# Editing a minibinder against a putative Campylobacter methyltransferase

Target sequence, possibly a single domain of the putative methyltransferase: MKYDGYIQSSNYGDLYFDTLQPNIINFNLIFAGFKPIKNKHYLELGFGMGRSLLTHAVSNEGHFVGTDFNENQVAFAKNICEQTKISNLTLYADSFEQLLERFRKMRAKGEEVGFDFIVLHGIYCWVNEENHQIILSIIKEFLREGGVVYVSYNCLPGRSISMDARHIFKLYSQNENTEDFDKIFSFTEKFAKLDIENDINKNILGTINAHRHSNPICCVHEFLCDSWYLPYFSDMAETMKKRGGGGI

Starting binder, 65 residues: NNDNDIVGLDIFVIDDEDDGKPDRYLFILMQFASGQMIILIIRRDADDTDEEIQRLIERDRRFAQ

In silico complex, binder last:
């Protein structure tokens, strides 16, 4: 799957409303009663196609760094970066483990490596426990004093993701050996319409309707990934307390 | 209520002294009615006094009212 040009996409407007923008994170800080962060050394983990990260780098003074393990997505983002001559952005194709080692080596060579913002949007639920620990190590070692980490993901139960819809999507995709979401949605929709008064089927239809016009590559990442972690709020809070060593 | 309503909130502090330099992390966990979870982790110098930390928490409580 490849995108049309950035300007020709039906998703053109979505690039400007990302909650990951430094100014929006600063608004959330101010709303919570904290001072905004003026220095913009910014790290995004799992930047996807780079729409948010590139937009932030172009519209802000500062230093922007990102990694995504998908080499095709990184190559796409790098090509845009070269065409637009963005000079304050560094893109890696590292796993989180490789990124951690890269930053450690840079620091061992005497480079200043540190971030005022570390951002994870929608990726915490899709990575395994080992990668959760690596992300915490990156935060512990490379988040500057006064810096902020912004993590967003869907807790269970979540309106934007139906577990039953995801299960059907994966089963159909495996059985038909396809990642074509036009086919996946069409099949699943027919199944759910057999009993539209069923609450489960209503949720499945809701998931399809929320994503029917989304970029198909995003749907593959959202629904067909094998690693999925979607804790209840209370479970996540307890986990964070224990991982930080302050668990009571 | 709407999707932007906060339906879960937890605020806590974790002190970390693994490398002999104490660090303090303020965690703000928010769950919205939409089901979205937002976590803010703010790194503070562990030498910040309890009074300064309490002032920050009290400002948050005033916004929640």
């Amino acid at each position: 799957m490849k995108y049309d040009g950035y300007i020709q996409s039906s998703n053109y407007g979505d690039l400007y409303f990302d909650t990951l923008q430094p100014n929006i994170i600063n608004f959330n800080l101010i709303f919570a009663g904290f001072k905004p962060i003026k220095n913009k050394h910014y790290l995004e983990l799992g930047f996807g196609m780079g729409r948010s990260l590139l937009t932030h780098a172009v519209s802000n003074e500062g230093h922007f760094v990102g990694t995504d393990f998908n080499e095709n997505q990184v190559a796409f983002a790098k090509n845009i970066c070269e065409q637009t001559k963005i000079s304050n952005l560094t893109l890696y194709a590292d796993s989180f483990e490789q990124l951690l080692e890269r930053f450690r080596k840079m620091r061992a060579k005497g480079e200043e490596v540190g971030f005022d913002f570390i951002v994870l949007h929608g990726i915490y639920c899709w990575v395994n426990e080992e990668n959760h620990q690596i992300i915490l190590s990156i935060i512990k070692e490379f988040l500057r004093e006064g810096g902020v980490v912004y993590v967003s993901y869907n807790c269970l139960p979540g309106r934007s993701i139906s577990m039953d819809a995801r299960h059907i999507f994966k089963l159909y995709s495996q059985n038909e050996n396809t990642e074509d979401f036009d086919k996946i949605f069409s099949f699943t929709e027919k199944f759910a319409k057999l009993d539209i008064e069923n609450d489960i089927n209503k949720n499945i239809l809701g998931t399809i309707n929320a994503h029917r016009h989304s970029n198909p590559i995003c749907c593959v990442h959202e629904f067909l990934c094998d690693s999925w972690y979607l804790p209840y709020f209370s479970d996540m809070a307890e986990t964070m307390k224990k991982r930080g060593g302050g668990g009571i | 209520n709407n999707d932007n309503d906060i339906v879960g909130l937890d605020i806590f502090v974790i002190d970390d002294e693994d490398d002999g330099k104490p660090d303090r992390y303020l965690f703000i966990l928010m769950q919205f009615a939409s089901g979205q979870m937002i976590i803010l982790i703010i790194r503070r110098d562990a030498d910040d006094t309890d009074e300064e930390i309490q002032r920050l928490i009290e400002r948050d409580r005033r916004f929640a009212q």

The site centres on a target strand, Gly146 to Tyr153, which pairs with the binder's third strand through backbone hydrogen bonds. Around it lie the target's Phe34 loop, a charged stretch from Lys140 to Glu145, and a helix bearing Phe233, Met240 and Lys241.

No affinity measurements support what follows: structures and outcomes alike are computed predictions. Each trial edits the incumbent, the best binder so far.

## Trial 1: p.Asp23Arg and p.Phe63Leu

What follows from reversing a charge in the binder's second strand and shrinking an aromatic in its helix?

Prediction: The modelled interaction gets stronger, and both edits carry forward. Neither position holds a steady contact with the target before or after, so contacts do not explain the gain, and neither edit can be credited alone.

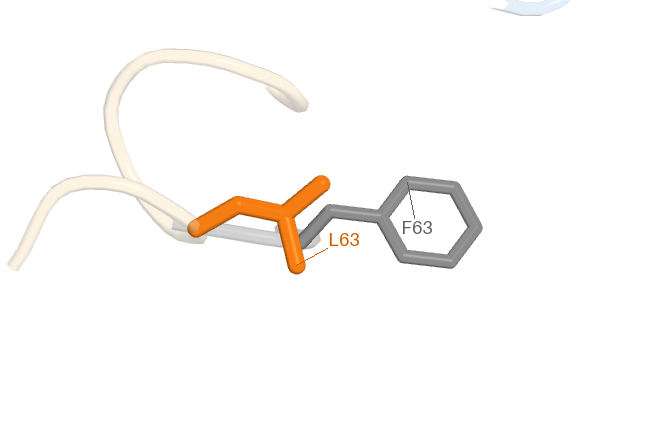
Close-up of p.Phe63Leu, old side chain gray and new orange, with no target residue (blue in other close-ups) near enough to draw. Only one of the repeated predictions is pictured each time, with dashes for its possible hydrogen bonds; the text follows the consensus of the predictions, so the two can differ.

## Trial 2: p.Asp18Phe

How does an aromatic ring fare in place of a first-strand acid?

Prediction: The edit is predicted to boost binding and is kept. Asp18 only grazes target Lys140, whereas Phe18 rests against Lys140 and Glu141. The ring may suit the aliphatic stems of these side chains while removing a negative charge near Glu141. Binder Arg43 also gains a salt bridge to target Glu145.

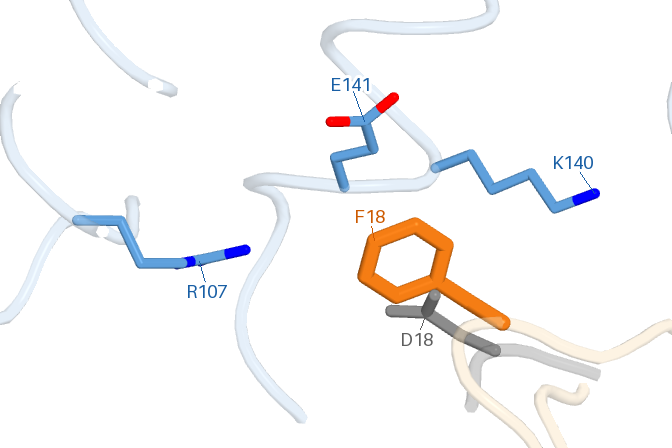
p.Asp18Phe beside target Arg107, Lys140 and Glu141.

## Trial 3: p.Phe27Arg

What if a second-strand phenylalanine becomes arginine?

Prediction: This variant is predicted to bind more weakly, so Phe27 stays. The ring lies against target Met240. Arginine reaches both Met240 and Ile248 and hydrogen-bonds to their backbones, but a charged group probably suits this nonpolar spot less well. Contacts also shift elsewhere, with salt bridges to target Lys241 and Glu145 among the losses.

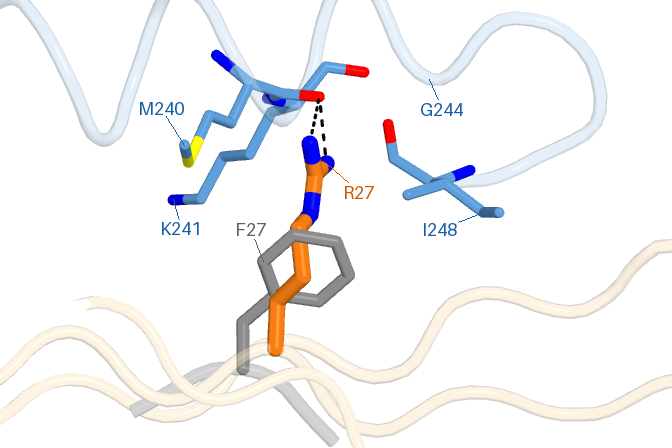
p.Phe27Arg with target Met240, Lys241, Gly244 and Ile248.

## Trial 4: p.Arg44Leu and p.Asp45Tyr

What happens when two charged binder loop residues become uncharged?

Prediction: The pair is predicted to be beneficial and joins the incumbent. Arg44 contacts target Gly146, while Leu44 meets Phe34 instead. Asp45 sits near the like-charged target Glu145, whereas Tyr45 lies against Glu145 and Gly146. Relieved repulsion and added nonpolar contact could both contribute. Binder Ala46 also gains a backbone hydrogen bond to Glu145, although binder Arg43 loses its salt bridge there.

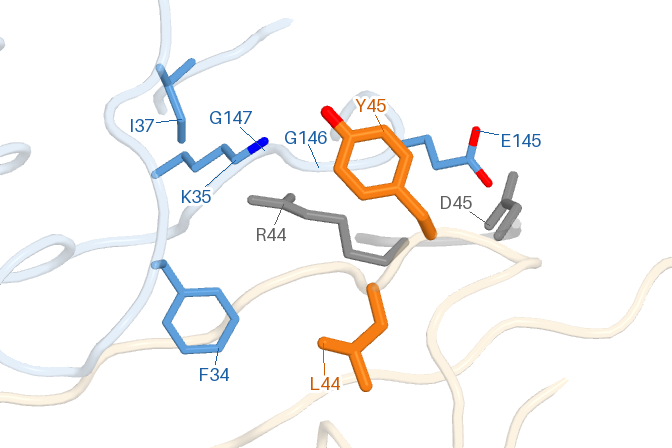
p.Arg44Leu and p.Asp45Tyr near target Phe34, Lys35, Glu145 and Gly146.

## Trial 5: p.Ala46Ser

Does adding a hydroxyl to the same loop matter?

Prediction: The edit is predicted to be neutral and is not kept. Both residues bond to target Glu145 through the backbone, an interaction that needs no hydroxyl.

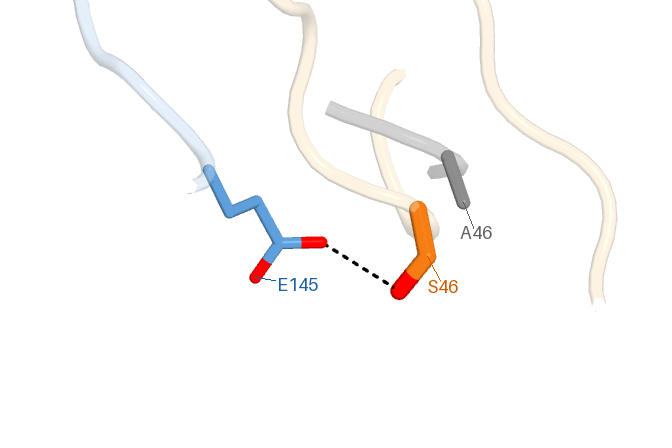
p.Ala46Ser next to target Glu145.

## Trial 6: p.Ile14Val

What does trimming a carbon from this first-strand side chain do?

Prediction: Modelled binding stays about level, and Ile14 remains. Isoleucine touches target Met240 and Lys241, while valine keeps only Lys241. Reaching Met240 from here appears dispensable.

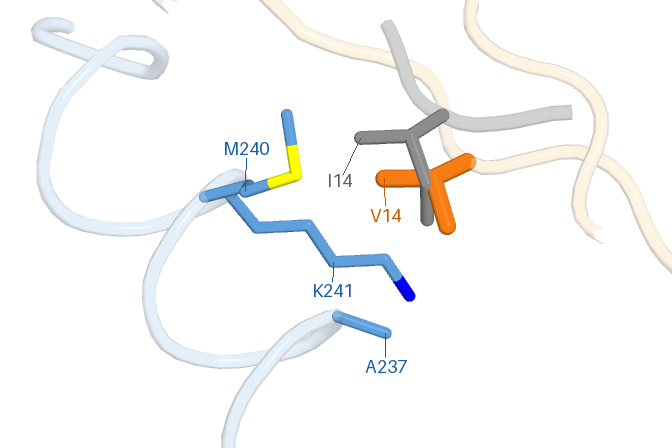
p.Ile14Val with target Ala237, Met240 and Lys241.

## Trial 7: p.Ile39Met

How does a longer, flexible side chain fare in the pairing strand?

Prediction: Binding is expected to change little, so the incumbent stands. Methionine preserves the backbone bonding and packing with target Val151 and extends to Met240, without evident benefit.

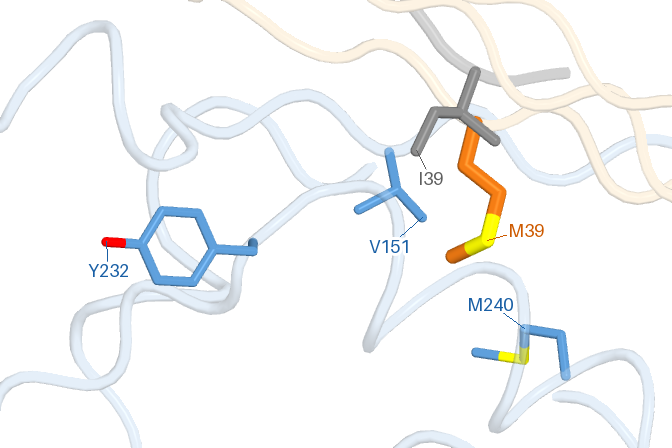
p.Ile39Met among target Val151, Tyr232 and Met240.

## Trial 8: p.Asp16Ala

What if this first-strand carboxylate is removed?

Prediction: The computed effect is neutral, and Asp16 is retained. Its salt bridge to target Lys140 disappears, and alanine only brushes Met240 and Lys241. The bridge may be worth little, as is common when water competes for the charges.

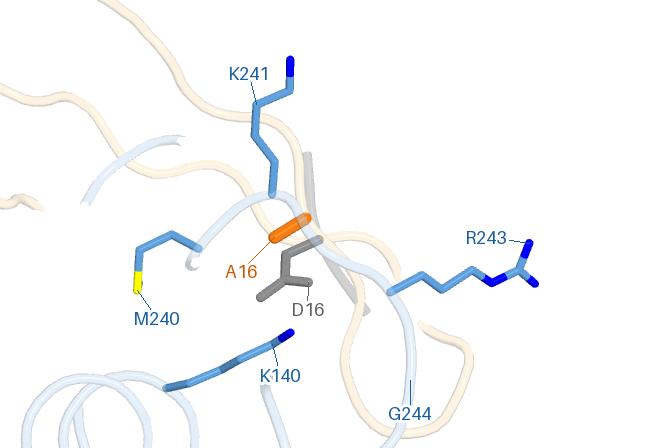
p.Asp16Ala near target Lys140, Met240 and Lys241.

## Trial 9: p.Leu29Met

Does extra reach from the second strand alter binding?

Prediction: The modelled interaction is about as strong as before, leaving Leu29 in place. Leucine meets target Phe233, and methionine adds Met236 and Ala237. The cost of ordering a flexible chain may offset the wider contact.

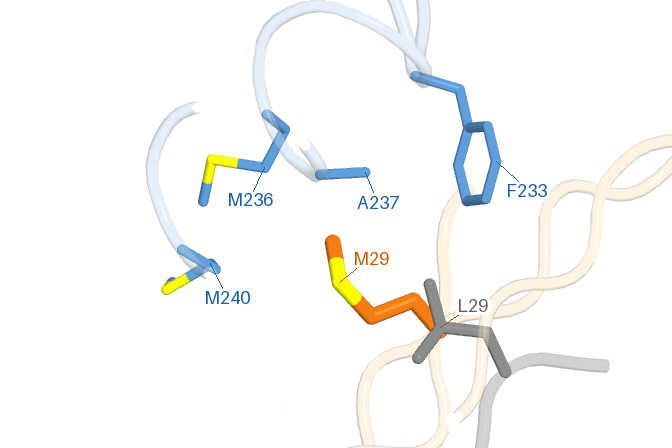
p.Leu29Met beside target Phe233, Met236, Ala237 and Met240.

## Trial 10: p.Asp60Ile

What comes of swapping an acid in the binder's helix for a branched hydrocarbon?

Prediction: The variant is predicted to bind more tightly and becomes the incumbent. Asp60 lies against target Ala32, whereas Ile60 meets Phe34, plausibly a better match for this nonpolar patch. Elsewhere, binder Ile42 gains contact with target Val148, and target Lys35 gains packing from binder Tyr45 and a salt bridge from binder Asp48.

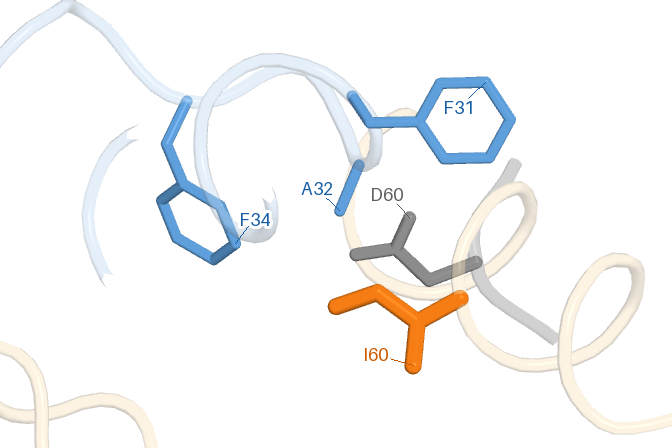
p.Asp60Ile with target Phe31, Ala32 and Phe34.

## Trial 11: p.Glu17His and p.Asp47Ala

How does the binder respond to giving up a strand acid and a loop acid?

Prediction: Together the edits are predicted to be neutral, and neither is adopted. Glu17 has no lasting contact, and His17 merely skims target Lys140. Ala47 loses the salt bridge to target Lys35, while binder Asp10 gains one to target Lys241, possibly compensating.

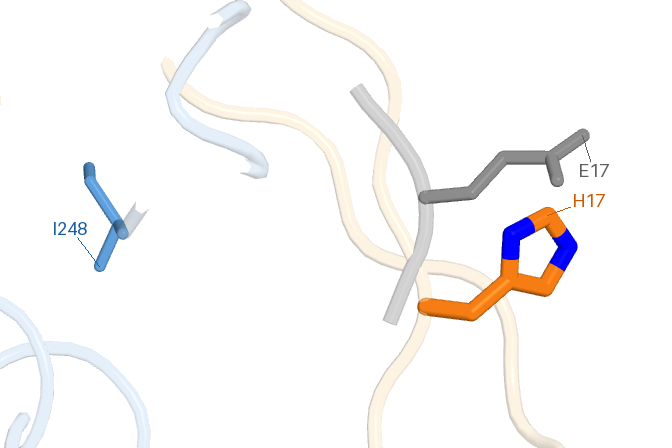
p.Glu17His with target Ile248.

## Trial 12: p.Ile41Val and p.Arg43His

What if two side chains in the pairing strand get shorter?

Prediction: Expected binding is much the same, and the incumbent stays. Val41 keeps the pairing with target Val149. Like arginine, His43 pairs with target Gly146 and Gly147 and lies along Leu143 to Glu145, where it adds hydrogen bonds to the backbone. The preserved pairing may explain the tolerance.

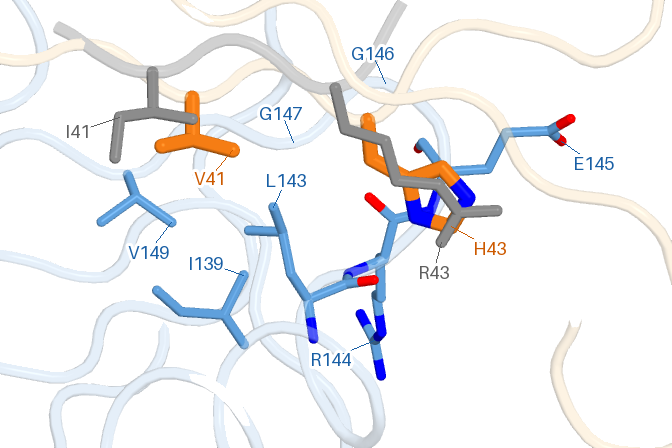
p.Ile41Val and p.Arg43His near target Leu143 to Gly147 and Val149.

## Trial 13: p.Glu17Lys and p.Leu26Arg

What do new positive charges in the first and second strands do?

Prediction: The pair is predicted to diminish binding greatly and is dropped. Position 17 has no stable contact either way. Arg26 still meets target Phe34, but puts a charge where leucine offers hydrocarbon. Binder Tyr45 and Asp48 lose their hold on target Lys35, and binder Arg59 loses its hydrogen bond to target Ala32. Arg26 is the likelier cause, though neither edit is tested alone.

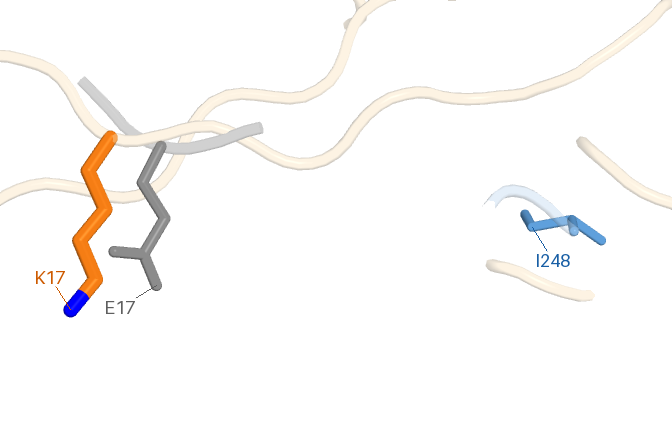
p.Glu17Lys with target Ile248.

## Trial 14: p.Ile14Val and p.Leu29Val

What results from shortening two side chains facing the target helix?

Prediction: The modelled interaction hardly changes, and neither edit carries forward. Val14 still meets target Lys241, while Val29 retains only a trace of leucine's contact with target Phe233. Close packing there seems not to be critical.

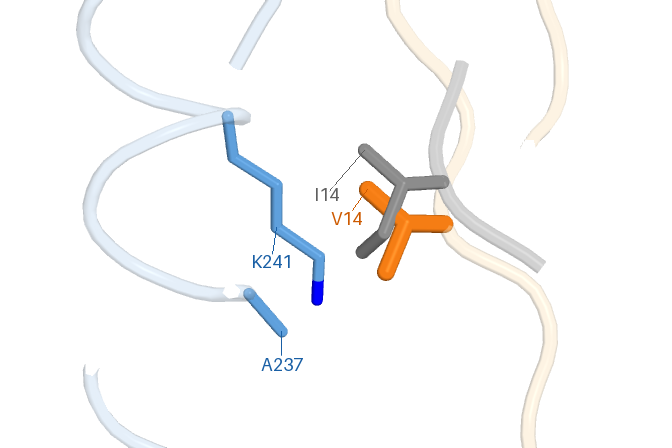
p.Ile14Val beside target Ala237 and Lys241.

## Trial 15: p.Met37Arg and p.Tyr45Phe

What if the pairing strand gains a charge and the loop sheds a hydroxyl?

Prediction: The combination is predicted to be neutral and is not kept. Arg37 maintains the pairing with target Tyr153, trading contact with Phe233 for Trp228 and a salt bridge to Glu222. That partner may make the charge tolerable. Phe45 keeps tyrosine's contacts with target Lys35, Glu145 and Gly146, suggesting the ring suffices.

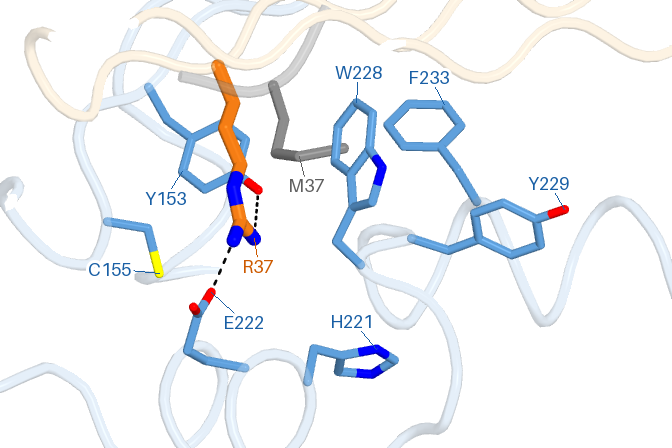
p.Met37Arg among target Tyr153, Glu222, Trp228 and Phe233.

## Which design ranks highest?

The last incumbent carries p.Asp18Phe, p.Asp23Arg, p.Arg44Leu, p.Asp45Tyr, p.Asp60Ile and p.Phe63Leu. It is predicted to bind far more tightly than the start, with a confidently modelled interface. Here binder Arg23 hydrogen-bonds to the backbone of target Lys140, and binder Leu63 rests on target Phe31 and Ala32.

Final binder: NNDNDIVGLDIFVIDDEFDGKPRRYLFILMQFASGQMIILIIRLYADDTDEEIQRLIERIRRLAQ

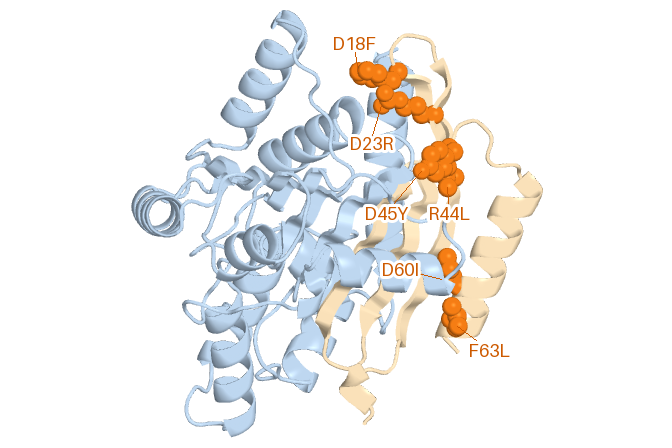
The whole final complex, target pale blue and binder pale orange, with side chains that differ from the start as orange spheres.

## What does this target want from a binder?

The predictions favor a strand, binder positions 37 to 43, whose backbone pairs with target Gly146 to Tyr153. Several of its side chains can vary while that pairing holds.

Around it, they favor nonpolar residues at binder positions 26, 42, 56 and 60 against target Phe34, and phenylalanine at 27 against target Met240. Aromatic rings appear preferable to acids at binder positions 18 and 45, near target Glu141 and Glu145, although the gain at 45 comes jointly with Leu44.

Modest size changes at binder positions 14, 29 and 39 make little predicted difference, and the salt bridges from 16 and 47 seem dispensable. The main thing to avoid is arginine against the nonpolar patches, at binder position 27 and probably 26.